Swapping side chains on a minibinder for a biotin attachment protein

The target is a biotin attachment protein from Micrococcaceae, possibly just one domain of it: MSEILFPVLSEKNLEAGGTVATWFAPGRHRSGQDELIAELAVDKVDMEITAPEARTLTHLVEEGAIVKQQTVIATIG

Our starting design is a minibinder of 89 residues: LSEEEIRRNAEEIFDALEITDEDVRERLFRRFAQILKYAETPGDILYYARAVFRSLERYADKGVTEEQYERARRLAEKLVRVLARAYLQ

Predicted structure:
């Protein structure tokens, strides 16, 4: 089981974060390795999160949630 | 439905929304193509389609007219229905 974290955005500003704009992969669904699973919005820039392994994805936050960097947003396992 | 056909349909949507940045167009195209690659159930197709539509809505909010948005929306829905029918059968 692996944790999927909101990526590090700033080592200087630990309160940096953004939103989970869109879950591209369903929760409780088997994701493929490297499948696009989420799109994050940081200001006006989208960041893409891909599945690190071919296992079952579980969402831990809802779309639109405001999340700090390094927060666990999903698990895969 | 081939990847080439999906790209052609997606590009009509991008043109309707006046999305011209090649990096943005390629990113959005990859989201459409993901449906063919990763959908395993009819529910997956609908979920992935919803996700692509949300992406289009975010880009459309940057100065697209309501008419352009509705045209792009209809084109996107048509493509999604074609994809869903292929997977349901």
């Amino acid at each position: 089981m692996s944790e999927i974290l909101f990526p590090v955005l700033s080592e200087k500003n630990l309160e940096a974060g953004g939103t989970v704009a869109t879950w591209f992969a369903p929760g409780r669904h088997r994701s493929g390795q490297d499948e696009l699973i989420a799109e994050l919005a940081v200001d006006k820039v989208d960041m893409e999160i891909t599945a690190p392994e071919a296992r079952t994805l579980t969402h831990l936050v809802e779309e639109g949630a405001i999340v700090k960097q390094q927060t666990v947003i999903a698990t895969i396992g | 439905l081939s990847e080439e056909e999906i790209r052609r349909n997606a590009e009509e949507i991008f043109d309707a929304l006046e999305i011209t940045d090649e990096d943005v167009r390629e990113r959005l195209f990859r989201r459409f193509a993901q449906i063919l690659k990763y959908a395993e159930t009819p529910g997956d197709i609908l979920y992935y389609a919803r996700a692509v539509f949300r992406s289009l809505e975010r880009y459309a909010d940057k100065g697209v007219t309501e008419e352009q948005y509705e045209r792009a929306r209809r084109l996107a829905e048509k493509l999604v229905r074609v994809l869903a029918r292929a997977y349901l059968q």

Every structure and every effect on binding described here is a computed prediction, and nothing has been measured.

Variant 1. We begin with L1S/A86L, which is expected to be a stronger binder than the starting design. Neither position makes steady contact with the target, so any effect is presumably indirect. Elsewhere, binder Ser55 settles against target Thr22 and Phe24, and binder Tyr59 gains a hydrogen bond to target Glu39, while binder Arg50 and Arg54 give up some contacts. Both swaps go forward in what becomes the current lead.

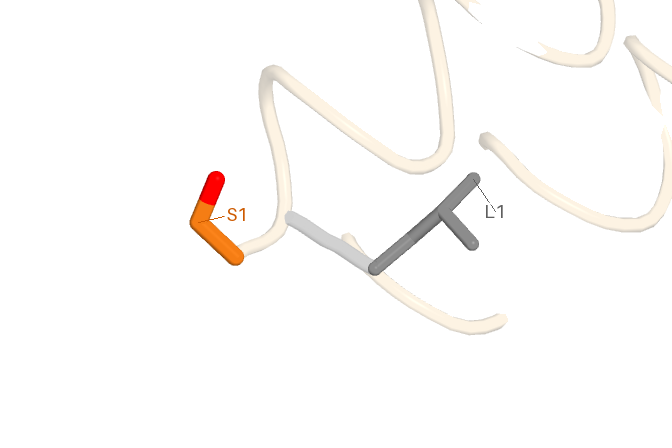
Close-up of L1S with the old binder laid onto the new pose; old side chains are gray, new ones orange and target residues blue, though none is near enough to draw here. Each close-up shows one of several predicted models, with close polar atoms joined by dashes; only those that persist from model to model count as bonds in the text.

Variant 2. With E40R/D44E/Y48F, we expect a much weaker binder. In the current lead, all three positions touch target His29, with binder Asp44 forming a hydrogen bond to it. Binder Tyr48 also meets target Phe24 and Pro26 and hydrogen-bonds to target Glu35. The variant cannot be placed reliably on the target, so we cannot tell which swap is responsible.

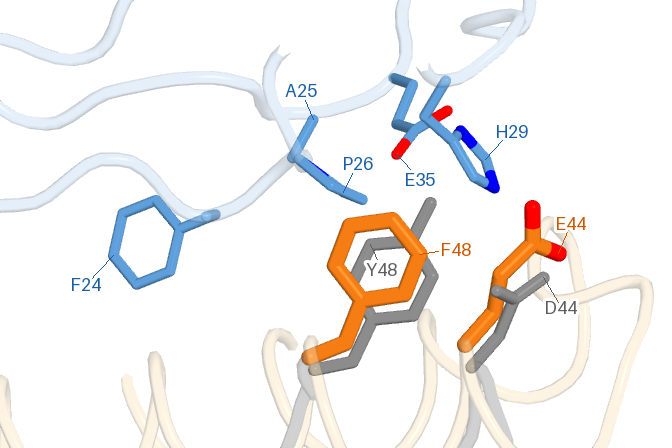
Y48F and D44E laid onto the earlier pose, beside target Phe24, Pro26, His29 and Glu35.

Variant 3. Y48M on its own is expected to be a much stronger binder. Methionine keeps the contacts with target Pro26 and His29 but gives up those with Phe24 and Glu35, hydrogen bond included. Meanwhile, binder Glu40 gains a hydrogen bond to the backbone of target Arg30, and binder Arg58 loses its salt bridge to target Glu39. A flexible, nonpolar chain may simply fit here better than a rigid ring. This is now the current lead.

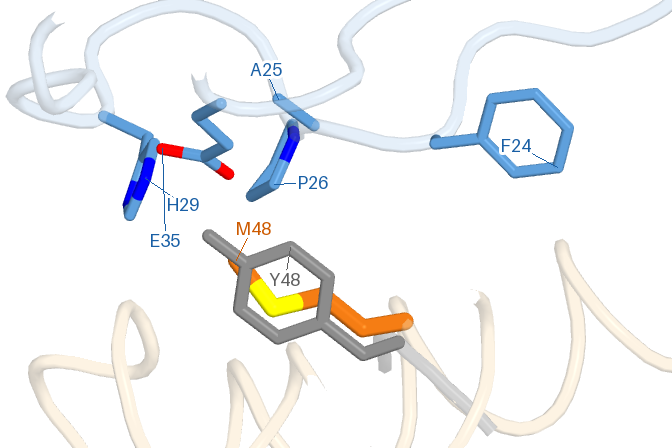
Y48M among target Phe24, Pro26, His29 and Glu35.

Variant 4. Next comes Y47V, expected to be a far weaker binder. Binder Tyr47 hydrogen-bonds to the backbone of target Trp23 and lies against target Ala25 and Pro26. With valine, no dependable binding position emerges. Valine is short and has no hydroxyl, so it probably loses both the reach and the hydrogen bond.

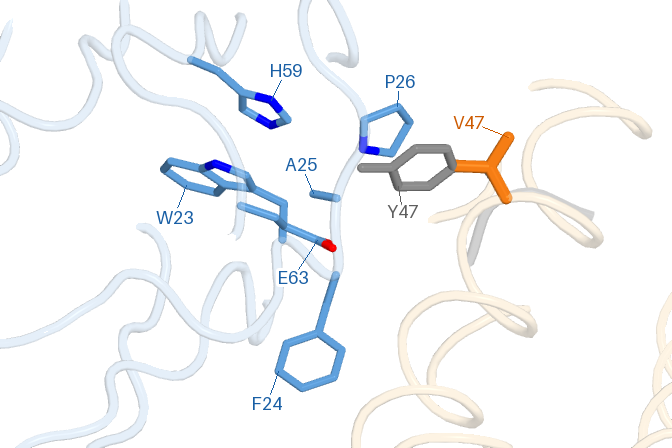
Y47V laid onto the earlier pose, near target Trp23, Ala25 and Pro26.

Variant 5. The triple swap D23A/Y38W/E40R is expected to be a stronger binder. Binder position 23 stays clear of the target. Binder Trp38 covers target Gly32 and Glu35 as tyrosine did, perhaps helped by its broader ring. Binder Arg40 keeps the hydrogen bond to the backbone of target Arg30 but sheds the other contacts there, and binder Gln34 largely lets go of target Leu36. The contacts do not explain the gain, and no single swap can claim it. All three join the current lead.

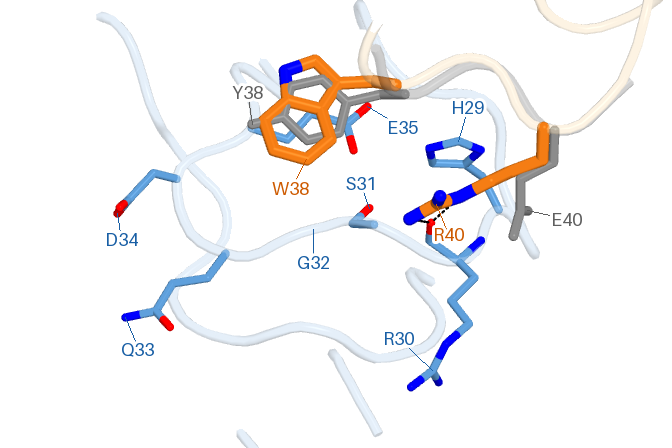
Y38W and E40R beside target His29, Arg30, Gly32 and Glu35.

Variant 6. For G43E/Y59K/A84I, predicted binding is about the same. Only position 59 touches the target, and there lysine turns tyrosine's hydrogen bonds with target Glu39 and Asp46 into salt bridges. Binder Arg58 loses its hold on that same aspartate, so we may just be trading one positive partner for another. We keep the current lead.

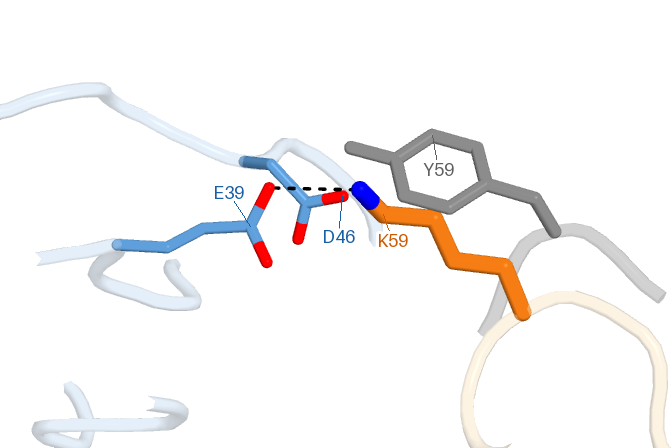
Y59K with target Glu39 and Asp46.

Variant 7. Y47E/M48V/V52Y is expected to be a much weaker binder, and its placement is uncertain. It replaces binder Tyr47, shortens the side chain that meets target Pro26 and His29, and puts a large ring where binder Val52 touches target Phe24. Any of these could hurt, although variant 4 suggests that losing the tyrosine may be enough.

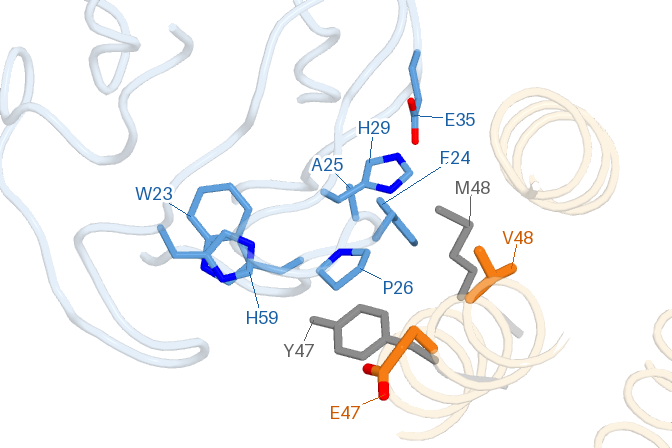
Y47E and M48V laid onto the earlier pose, near target Trp23, Phe24, Pro26 and His29.

Variant 8. From Q34A/R81P we expect a far weaker binder. Binder Gln34 only grazes target Leu36, and alanine makes no steady contact. Position 81 is off the interface, and the only other loss is some contact between binder Arg58 and target Asp46. That hardly explains the drop. Proline may disrupt the binder's fourth helix, but it is not tested alone.

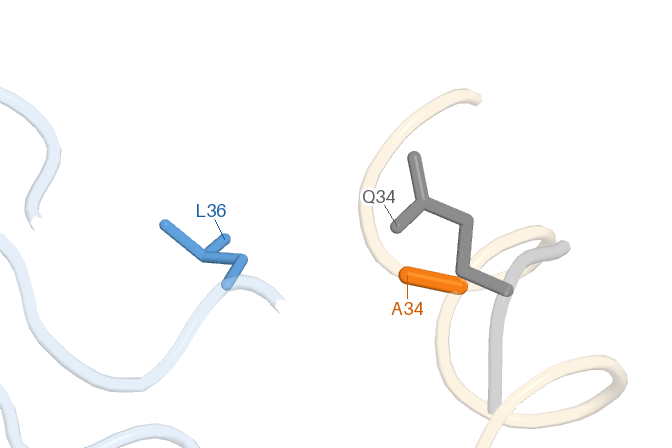
Q34A next to target Leu36.

Variant 9. R27Q/D44S/R54K is expected to be a much weaker binder. In the current lead, binder Arg27 brushes target Glu48, binder Asp44 brushes target Pro26 and His29, and binder Arg54 forms a salt bridge with target Glu63. The variant finds no reliable position. Lysine keeps the charge but lacks arginine's reach and broad hydrogen-bonding tip, which might matter. Then again, Asp44 also changes in variant 2, so it remains a suspect.

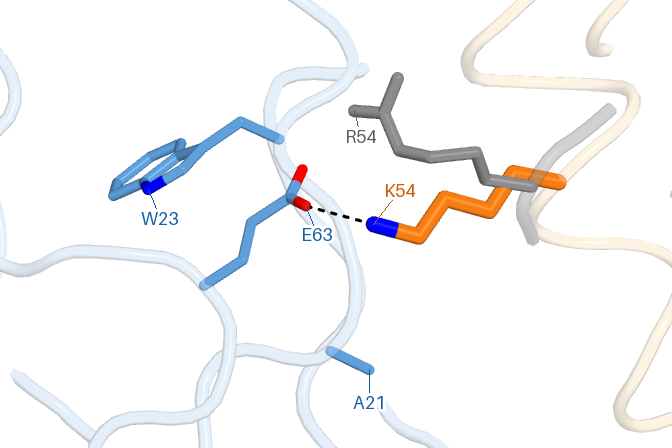
R54K near target Ala21, Trp23 and Glu63.

Variant 10. The single swap S55T gives what is expected to be a weaker binder. Binder Ser55 sits against target Thr22 and Phe24, whereas threonine trades these contacts for a hydrogen bond to target Glu39. Further along the helix, binder Tyr47 loses its bond to the backbone of target Trp23, which binder Arg50 picks up, and binder Met48 leaves target Pro26 and His29. The extra methyl group seems to nudge the helix out of its preferred seat.

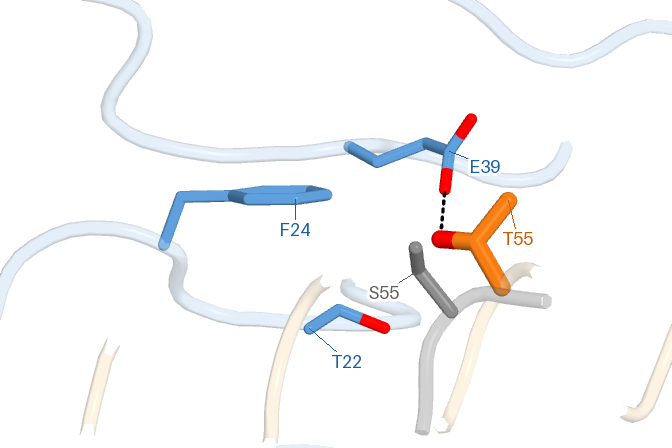
S55T with target Thr22, Phe24 and Glu39.

Variant 11. Y47E/R58L is expected to be a far weaker binder, with no trustworthy placement. Along with binder Tyr47, we lose binder Arg58, which forms a salt bridge with target Asp46. Leucine cannot pair with an acid, but since the tyrosine goes too, we cannot weigh that loss separately.

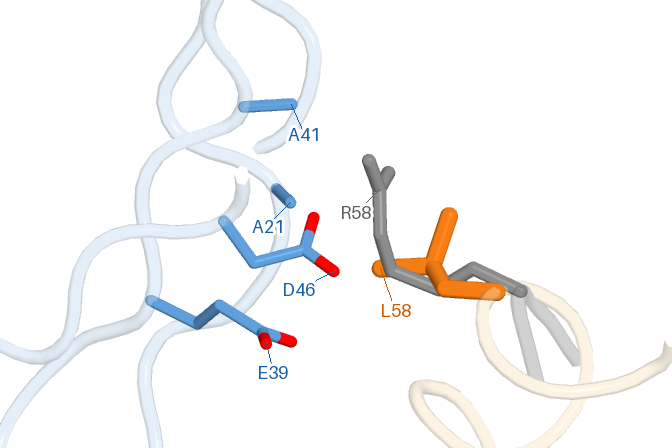
R58L laid onto the earlier pose, near target Ala21, Glu39, Ala41 and Asp46.

Variant 12. The prediction for M48P/A51F is a much weaker binder. Binder Met48 touches target Pro26 and His29, and binder Ala51 lies against target Phe24. After the swaps, the arrangement of the complex is in doubt. Proline could distort the binder's third helix, and phenylalanine could crowd a spot that alanine already fills.

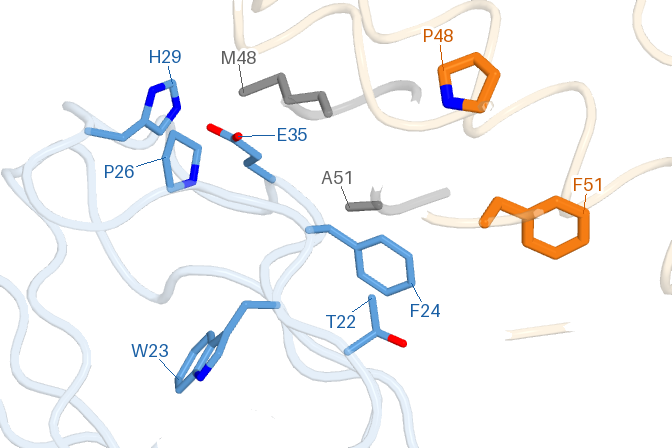
M48P and A51F laid onto the earlier pose, near target Phe24, Pro26 and His29.

Variant 13. G63P is expected to bind about as well as the current lead. This proline falls in a binder loop, where it has no helix to break, and neither residue makes steady contact with the target. We leave it behind.

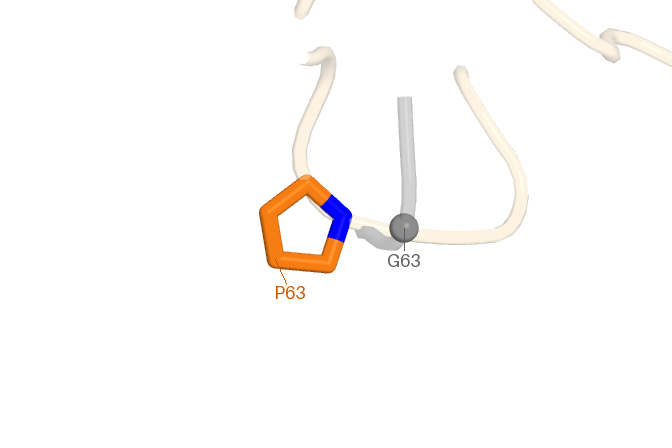
G63P with the old binder laid onto the new pose and no target residue close enough to draw.

Variant 14. With E11L, expected binding is essentially unchanged. The position is in the binder's first helix, off the interface, so trading a charge for a nonpolar side chain offers the target nothing new. The swap is not kept.

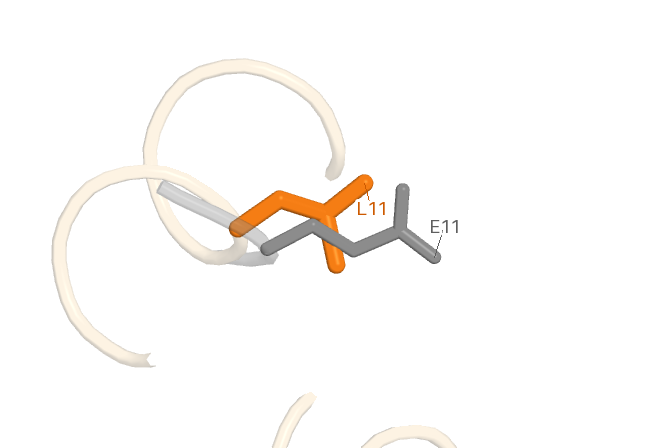
E11L, with no target residue near enough to show.

Variant 15. R27G is predicted to be a comparable binder. Glycine removes binder Arg27's faint contact with target Glu48, which apparently contributes little. The current lead stands.

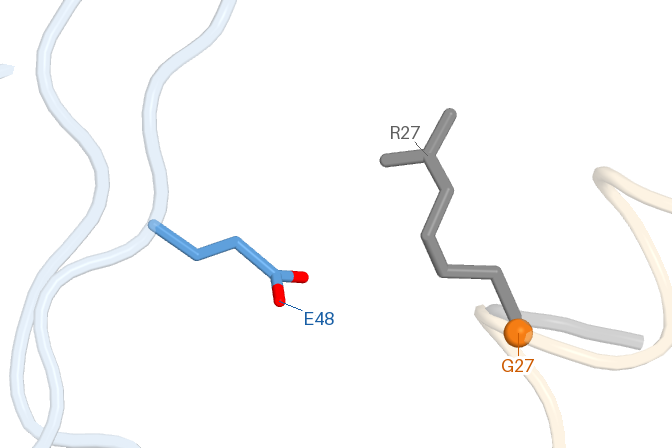
R27G near target Glu48.

Variant 16. R27K, too, leaves predicted binding about where it is. Lysine brushes target Glu48 much as arginine does, and we do not adopt it. This tolerance suggests that the trouble in variant 9 comes from binder position 44 or 54.

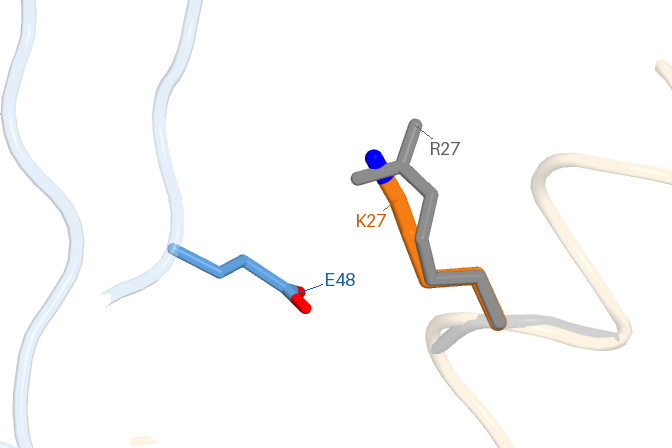
R27K near target Glu48.

Variant 17. R54Q/R58L is expected to be a much weaker binder and cannot be docked with confidence. Neutral side chains replace the binder arginines that pair with target Glu63 and Asp46. This time binder Tyr47 is intact, so at least one of these arginines appears to matter, plausibly through its salt bridge.

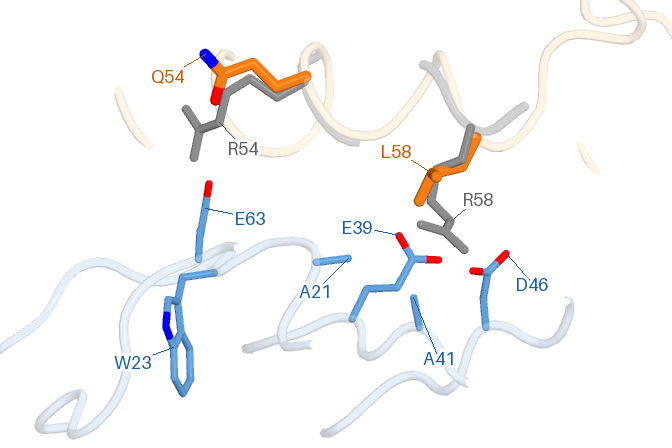
R58L and R54Q laid onto the earlier pose, near target Glu39, Asp46 and Glu63.

Variant 18. We expect F14L/E18N/T41S to be a similar binder to the current lead. These positions, in the binder's first helix and its loops, have no steady target contact before or after. None of the swaps is carried forward.

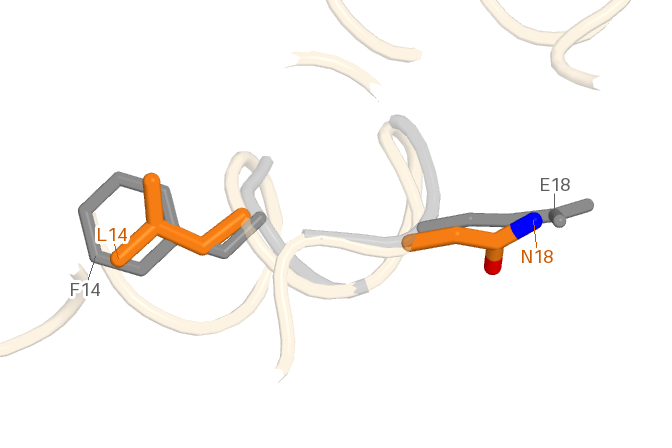
F14L and E18N, with no target residue within drawing distance.

Variant 19. S2K/L56A/Y59K brings no real change in expected binding. Binder positions 2 and 56 stay off the target. As in variant 6, binder Lys59 forms salt bridges with target Glu39 and Asp46, while binder Arg58 releases Asp46, here shifting to target Ala21. The gains and losses seem to cancel, and the current lead stays.

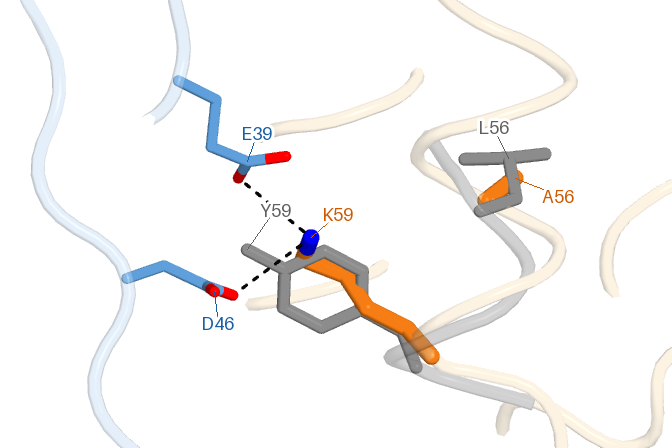
Y59K and L56A, with target Glu39 and Asp46.

The best design overall is variant 5, which carries L1S/D23A/Y38W/E40R/Y48M/A86L. It has a confidently modelled interface and is expected to be a much stronger binder than the starting design.

Its sequence is: SSEEEIRRNAEEIFDALEITDEAVRERLFRRFAQILKWARTPGDILYMARAVFRSLERYADKGVTEEQYERARRLAEKLVRVLARLYLQ

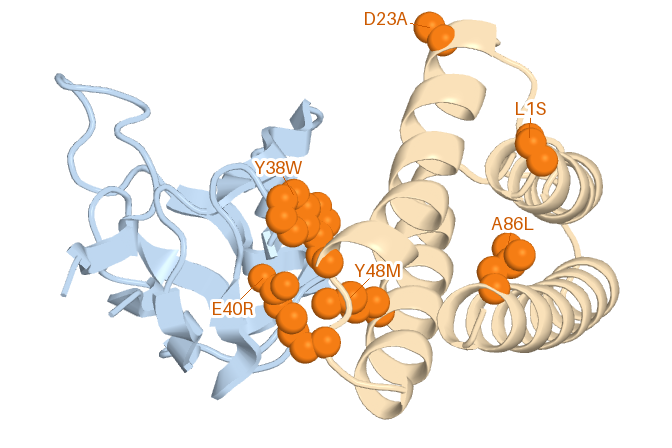
The whole final complex, with the target in pale blue, the binder in pale orange and side chains that differ from the start as orange spheres.

So what does this target want? The predictions favor a binder whose third helix lies closely along target residues Thr22 to His29. The best-supported choices on that helix are tyrosine at 47, reaching the backbone of target Trp23, flexible methionine at 48, against target Pro26 and His29, and serine at 55, where even threonine is less favorable. Binder Ala51 and Val52 meet target Phe24 and probably need to stay small, though each is enlarged only alongside other swaps.

Around that core, the predictions favor positive or hydrogen-bonding partners for the target's acids. Binder Arg54 pairs with target Glu63, and binder Arg58 with target Asp46. Either tyrosine or lysine at binder position 59 serves target Glu39 and Asp46. Binder Arg31, which is never varied, bridges target Glu39 and Glu48 and touches Phe24 and Leu36. At the edge, binder Trp38 covers target Gly32 and Glu35, and binder Arg40 holds the backbone of target Arg30, though their separate worth is unknown.

The predictions argue against replacing binder Tyr47, adding bulk beside target Phe24, or neutralizing binder Arg54 and Arg58 together. Less directly, they caution against changing binder Asp44 or putting proline within a helix. Binder position 27 and most of the tested positions off the interface leave room for choice.